Scientist: The target is a DUF4440 domain-containing protein from Zhenhengia yiwuensis: MEVEELILTLEERLLNPEVRCSKQQLEELLDGEFVEFCSSGNIYIYDKDKVIDTQINLEVHNWRILDFKIKWISKECILATYMLVKYSMETKKYSLRSSIWRKQDLKWKMIFHQGTKINE

The starting nanobody is: QVQLVESGGGSVQAGGSLRLSCAASGNTDDLDAMGWFRQGPGKEREGVASIDLDFSITYYTDSVKGRFTISQDNAKNTIYLQMNSLKPEDTAMYFCAGRAPRFTMTMTVEDVDYWGRGTQVTVSS

Computed backbone of the complex, before any changes:
């Protein structure tokens, strides 16, 4: 599996609500030092011990990654950029995304994410 | 900016019911989750219930499971908290909370981007 395809798969896992609701699955994908710059201007600092497993009452969702690209920053560090499209019943919401992935112990984990809303 | 306005608080006898409402206005596209937190006298503010606005995934703290129900309207600008079988220990100031999009689904007090002013719920024995 090419690294670009692997990183895309990991990004897609983080879109899955089952993953987002799981303490263990988030630990597999998020570095202990993970930080997110939220579109509100707030900074989220990940703390694995504060993540709570939740029940899922999932309806099928249709979120898509478009224009996925990677850039090698170093042998073990990748910048991923893409557009996220969230389709819900009668709406579409677009955002530009960037993530930094770091490889440690043969595993890629996300250390940084930022989303920027696209106003229509 | 997003503004959150709570209503529906009040006083009730133990075993009774109350329904809280929270209306969001302003740039509501900046929300991926809303929820309720509460703060009793001399206690830390704690999460009560939350709902993901995109997936309708709900979370409840253990002490309210089976008694409280969070829901949203079709426009997703208003959430509700139906509180049944109320106990004196549910007495608290209840705050509506809103969160900007991020990967984690759970909403802790540190995750909240927007707070309402709060509404008092008092449960007497």

How does it sit?

Colleague: Structures and binding changes alike are predicted, not measured in a lab. Numbering is sequential along each chain. In CDR3, Phe103 nestles among the target's Leu14, Phe34, Met110 and His113, flanked by Arg102, Thr104 and Met105. In CDR2, Phe55 rests on the target's Pro17, His61 and Trp63. This design is our initial template.

Scientist: What does T58Q do in CDR2?

Colleague: It is predicted to be neutral, so the template stays. Either side chain only grazes the target.

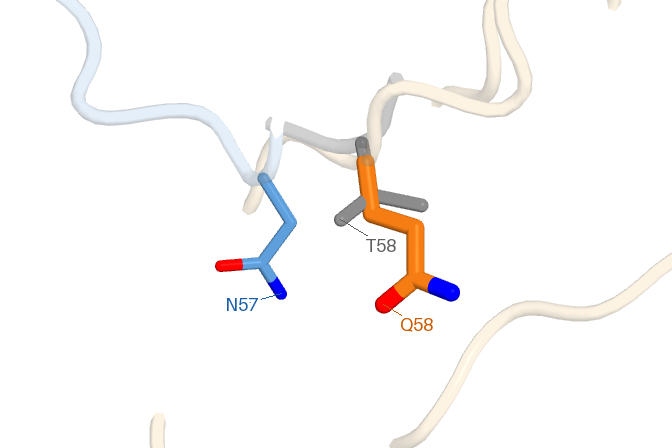
T58Q near target Asn57, with the old side chain gray, the new one orange and target residues blue. In every panel, a dashed line is a polar contact in that particular model; the discussion ignores those that don't recur across predictions.

Scientist: And R102E in CDR3?

Colleague: Computed binding goes down. Arg102 lies against the target's Cys38 and Tyr44, its backbone hydrogen-bonded to target Arg20. With glutamate there is no reliable pose, perhaps because a shorter, acidic side chain fits poorly near target Glu36.

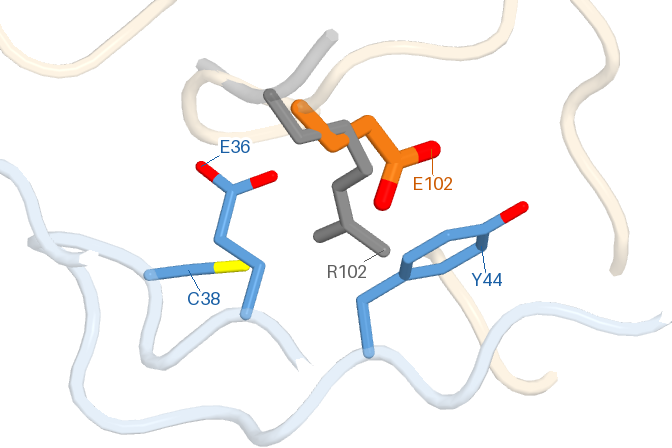
R102E with target Glu36, Cys38 and Tyr44.

Scientist: What about D113N+Y114H, at the end of CDR3?

Colleague: The pair is expected to make little difference and is not kept. Asn113 still touches target Asn42 without the aspartate's hydrogen bond, and His114 loses a faint contact with target Ser40. Neither interaction seems essential.

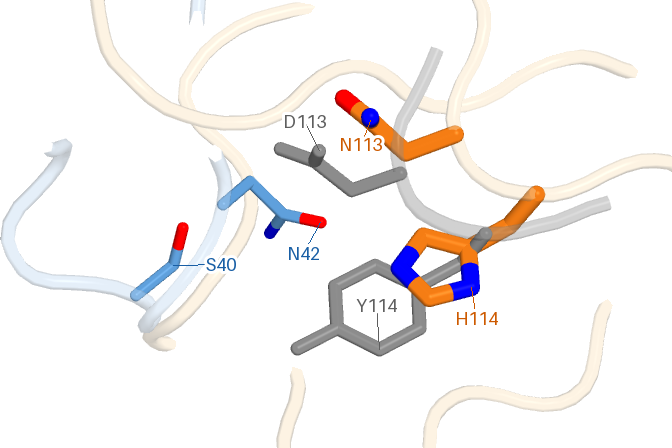
D113N+Y114H with target Ser40 and Asn42.

Scientist: D30S, in CDR1?

Colleague: Computed binding is about level, and the template stands. Asp30 touches target Ser40 and forms a salt bridge with target Lys117, which serine merely brushes. That charge pair apparently contributes little.

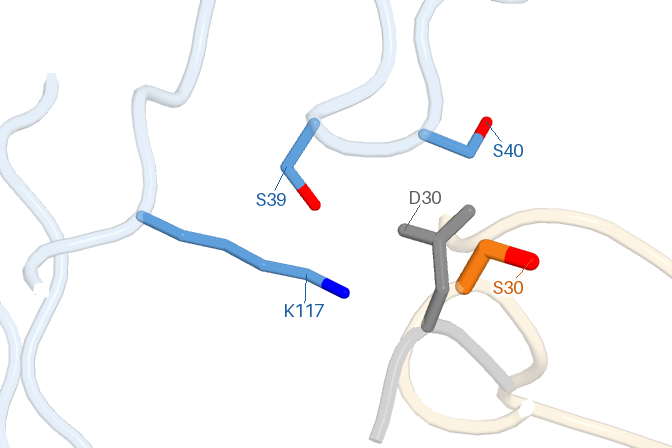
D30S with target Ser39, Ser40 and Lys117.

Scientist: How does S56G+T104A fare?

Colleague: It is a better predicted binder and becomes the template. In CDR2, Ser56 has no lasting contact, whereas Gly56 makes a backbone hydrogen bond to target Asn57. Thr104 touches target Leu26 and hydrogen-bonds to target Tyr44; alanine instead sits against the target's Tyr44, Tyr46 and Val51. The backbone of Met105 also switches partners, from target Arg20 to Ile52. Glycine's flexibility or a nonpolar residue at 104 could be responsible, but the two arrive together.

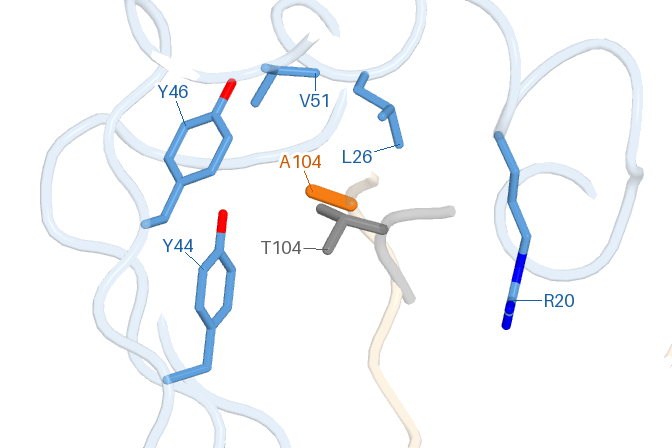
T104A with target Arg20, Leu26, Tyr44, Tyr46 and Val51.

Scientist: What happens with L31I+R102E?

Colleague: This is predicted to be strongly deleterious. Leu31, in CDR1, has no stable contact to lose, while Arg102 leans on target Tyr44. The variant cannot be placed with confidence, and the earlier result makes glutamate the likelier cause.

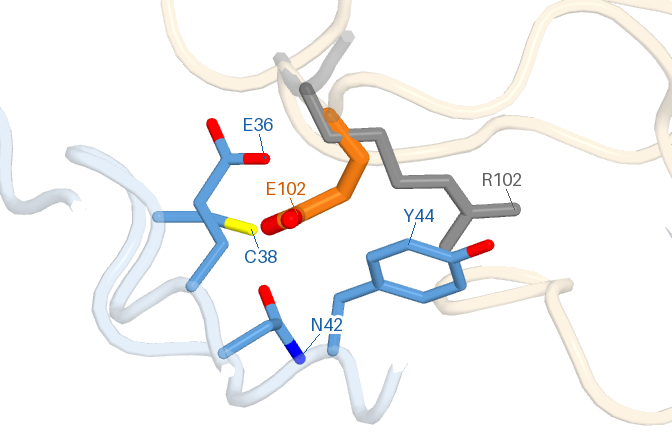
R102E, overlaid on the template's pose, with target Glu36, Cys38, Asn42 and Tyr44.

Scientist: And L31I+M105Q?

Colleague: That variant is a poorer predicted binder. Position 31 stays off the target. Met105 lies along the target's Ile52 and Thr54, whereas glutamine touches target Leu26 and hydrogen-bonds to the backbone of target Arg20 and Ile52. Those bonds may not repay the cost of burying an amide.

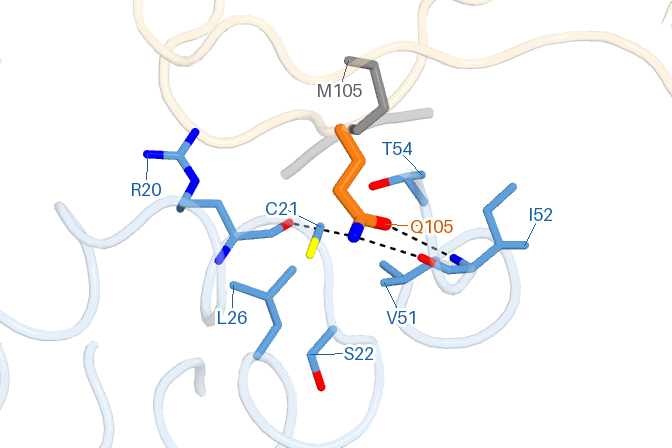
M105Q with target Arg20, Cys21, Leu26, Ile52 and Thr54.

Scientist: What about R102Y+T106D, both in CDR3?

Colleague: Computed binding falls sharply. In the template, Arg102 meets target Tyr44, and Thr106 meets target Lys50 and Val51. A rigid ring or an added charge might disturb this loop, but the variant's pose is too uncertain to say which.

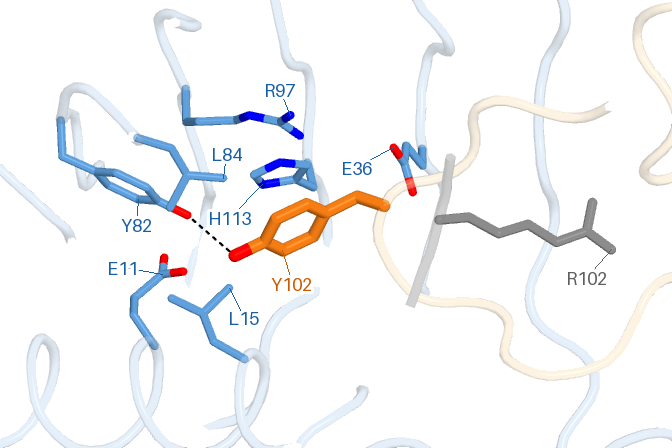
R102Y with target Glu11, Leu15, Glu36, Tyr82, Arg97 and His113.

Scientist: And M105Q alone?

Colleague: It is expected to hurt. Glutamine again trades methionine's packing on target Ile52 and Thr54 for hydrogen bonds to the target's backbone and contact with its Leu26. The predicted loss therefore does not need L31I, and this position seems to prefer a nonpolar chain.

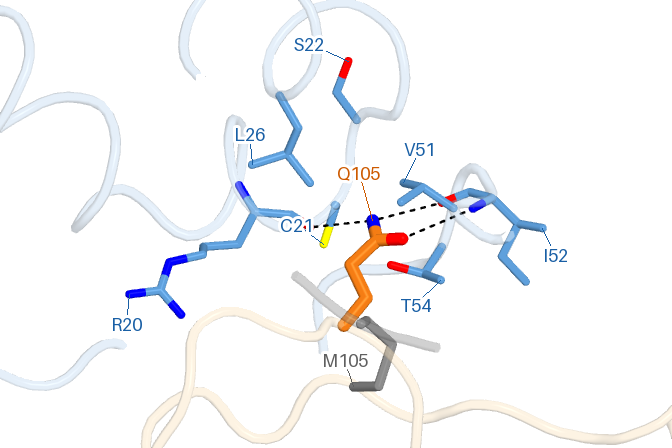
M105Q alone, with target Arg20, Cys21, Leu26, Ile52 and Thr54.

Scientist: How about F103W+Y114D?

Colleague: It is a much poorer predicted binder. Tryptophan occupies phenylalanine's pocket and also reaches the target's Leu15 and Leu30, but the backbone hydrogen bond to target Glu36 disappears. Asp114 loses the tyrosine's hydrogen bond to target Asn42. The larger ring may push the loop out of place, though neither mutation is isolated.

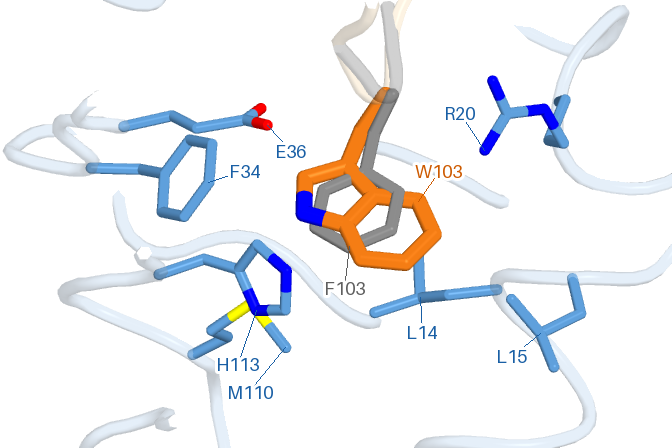
F103W with target Leu14, Leu15, Phe34, Glu36, Met110 and His113.

Scientist: What does R102E do by itself on this template?

Colleague: Computed binding drops steeply. Arginine's contact with target Tyr44 gives way to an unreliable pose, so this mutation is enough to account for the L31I+R102E result.

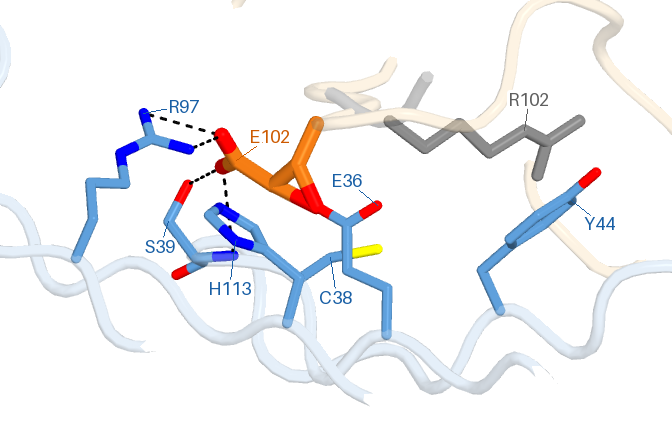
R102E with target Glu36, Cys38, Tyr44, Arg97 and His113.

Scientist: And D54M+D111I?

Colleague: They are expected to hurt badly. Asp54, in CDR2, touches target Trp63 and forms a salt bridge with target Lys86. Asp111, in CDR3, skims the target's Tyr44 and Lys50. Losing acids beside lysines could be costly, but no dependable pose emerges, and the effects cannot be separated.

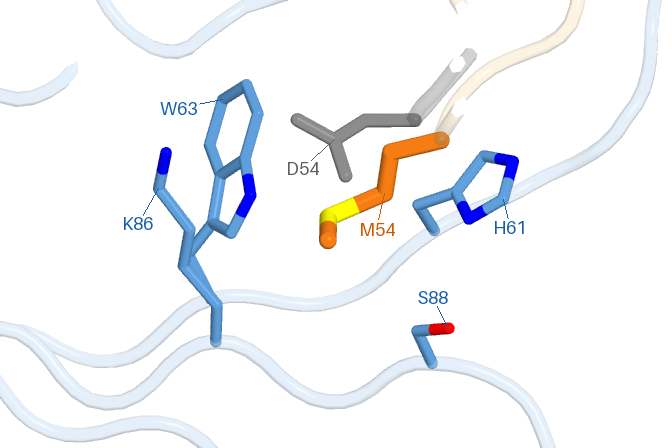
D54M with target His61, Trp63, Lys86 and Ser88.

Scientist: What about A100M in CDR3?

Colleague: That is predicted to be highly deleterious. Ala100 fits against the target's Cys38 and Asn42. Methionine yields no convincing pose, probably because there is too little room.

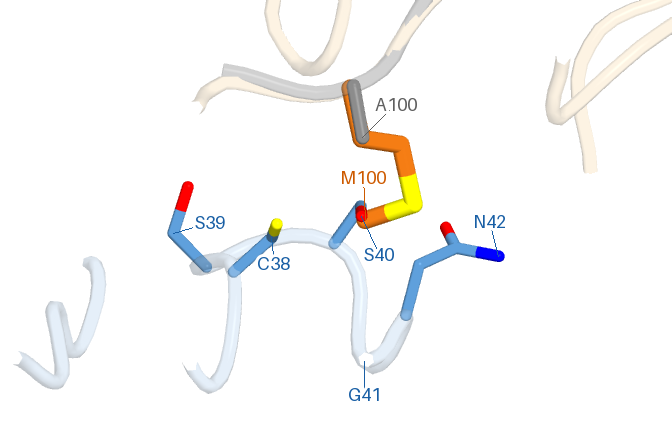
A100M, overlaid on the template's pose, with target Cys38, Ser39, Ser40, Gly41 and Asn42.

Scientist: And A104V?

Colleague: Computed binding goes up substantially, making this the new template. Valine keeps alanine's contacts with the target's Tyr44 and Tyr46 and reaches Leu26 in place of Val51. Met105 regains its backbone hydrogen bond to target Arg20. Valine is shaped like the original threonine but has a methyl for the hydroxyl, so it plausibly fills this hydrophobic patch without burying a polar group.

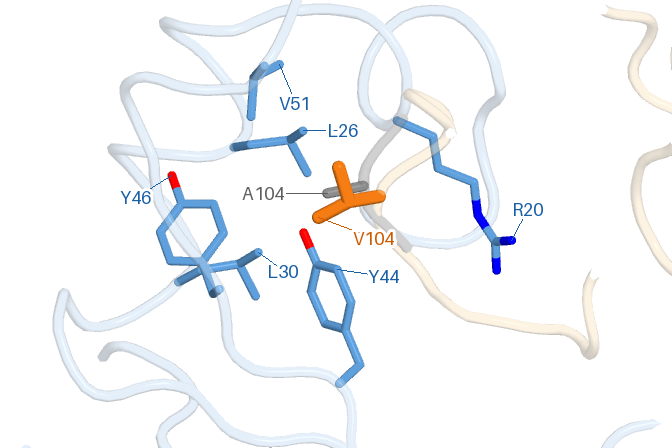
A104V with target Leu26, Leu30, Tyr44, Tyr46 and Val51.

Scientist: How does R102E+M105Q do there?

Colleague: It is a far poorer predicted binder. Glu102 leaves the target's Cys38 and Tyr44 for salt bridges with its Arg20, Lys86 and Arg97. Gln105 abandons methionine's place on the target's Pro17, Arg20 and Cys21 for Ile52 and Thr54, and Val104 loses target Leu26. The new charge pairs apparently cannot replace that packing.

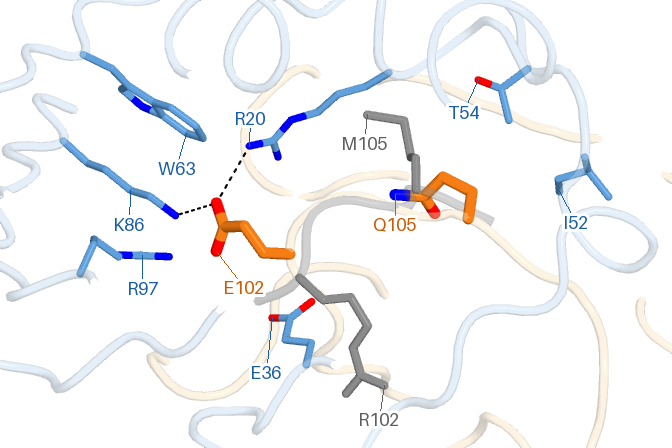
R102E+M105Q with target Arg20, Glu36, Ile52, Thr54, Lys86 and Arg97.

Scientist: And R102E+M107I?

Colleague: Computed binding goes down heavily. Met107, in CDR3, has no regular target contact, while Arg102 engages the target's Arg20, Cys38 and Tyr44. The variant's pose is uncertain, as with glutamate alone, so the isoleucine's effect is unknown.

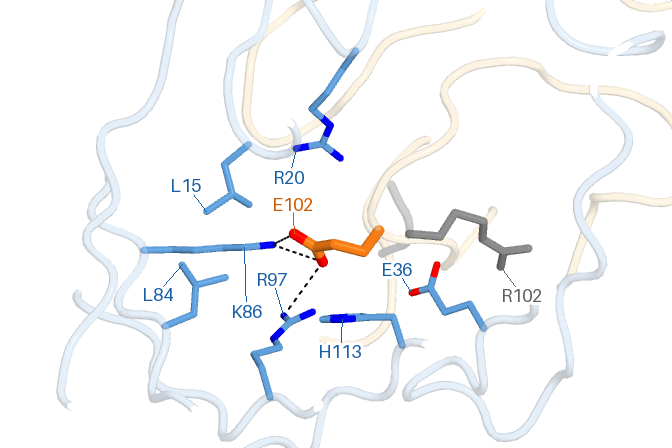
R102E with target Leu15, Arg20, Glu36, Lys86, Arg97 and His113.

Scientist: What about F55L in CDR2?

Colleague: It is predicted to be deleterious. Leucine keeps target Pro17 and picks up target Val60, but loses the target's His61 and Trp63, and binder Asp54 also slips off Trp63. A flat aromatic ring probably suits those rings better.

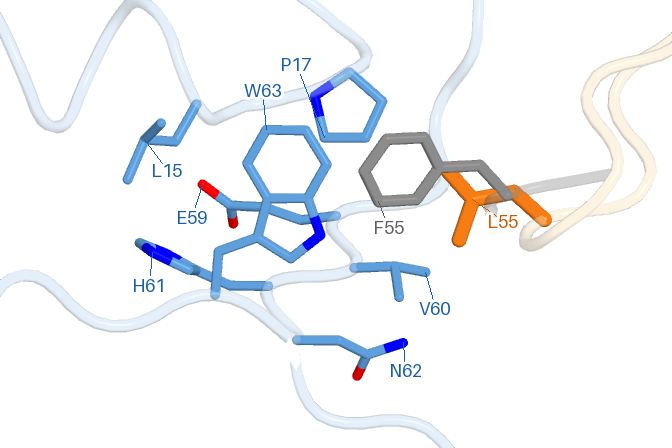
F55L with target Pro17, Val60, His61 and Trp63.

Scientist: Which design comes out best overall?

Colleague: The template carrying S56G+T104V, a far better predicted binder than the start, with a confidently modelled interface: QVQLVESGGGSVQAGGSLRLSCAASGNTDDLDAMGWFRQGPGKEREGVASIDLDFGITYYTDSVKGRFTISQDNAKNTIYLQMNSLKPEDTAMYFCAGRAPRFVMTMTVEDVDYWGRGTQVTVSS

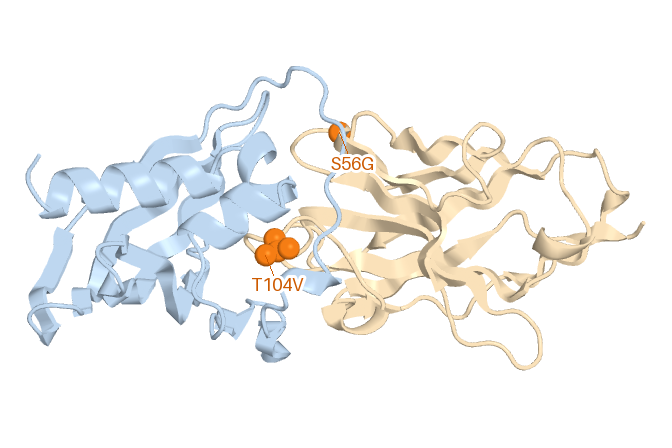
The final complex, with the target pale blue, the binder pale orange and side chains differing from the start as orange spheres.

Scientist: So what does this target want from a binder?

Colleague: The predictions favor close, largely hydrophobic packing by CDR3. Of the residues tried, valine does best at 104, against the target's Leu26, Tyr44 and Tyr46. Around it, they favor a small residue at 100, arginine at 102, and methionine at 105, on the target's Pro17, Arg20 and Cys21. Phe103 fills the pocket formed by target Leu14, Phe34, Met110 and His113, though its replacement is tested only in a pair. In CDR2 they favor an aromatic ring at 55 and, more tentatively, Asp54 and Gly56. Positions 30, 58, 113 and 114 tolerate some change.

They argue against bulk at 100, glutamate at 102, glutamine at 105 and leucine at 55, and against giving up that packing for extra hydrogen bonds or salt bridges.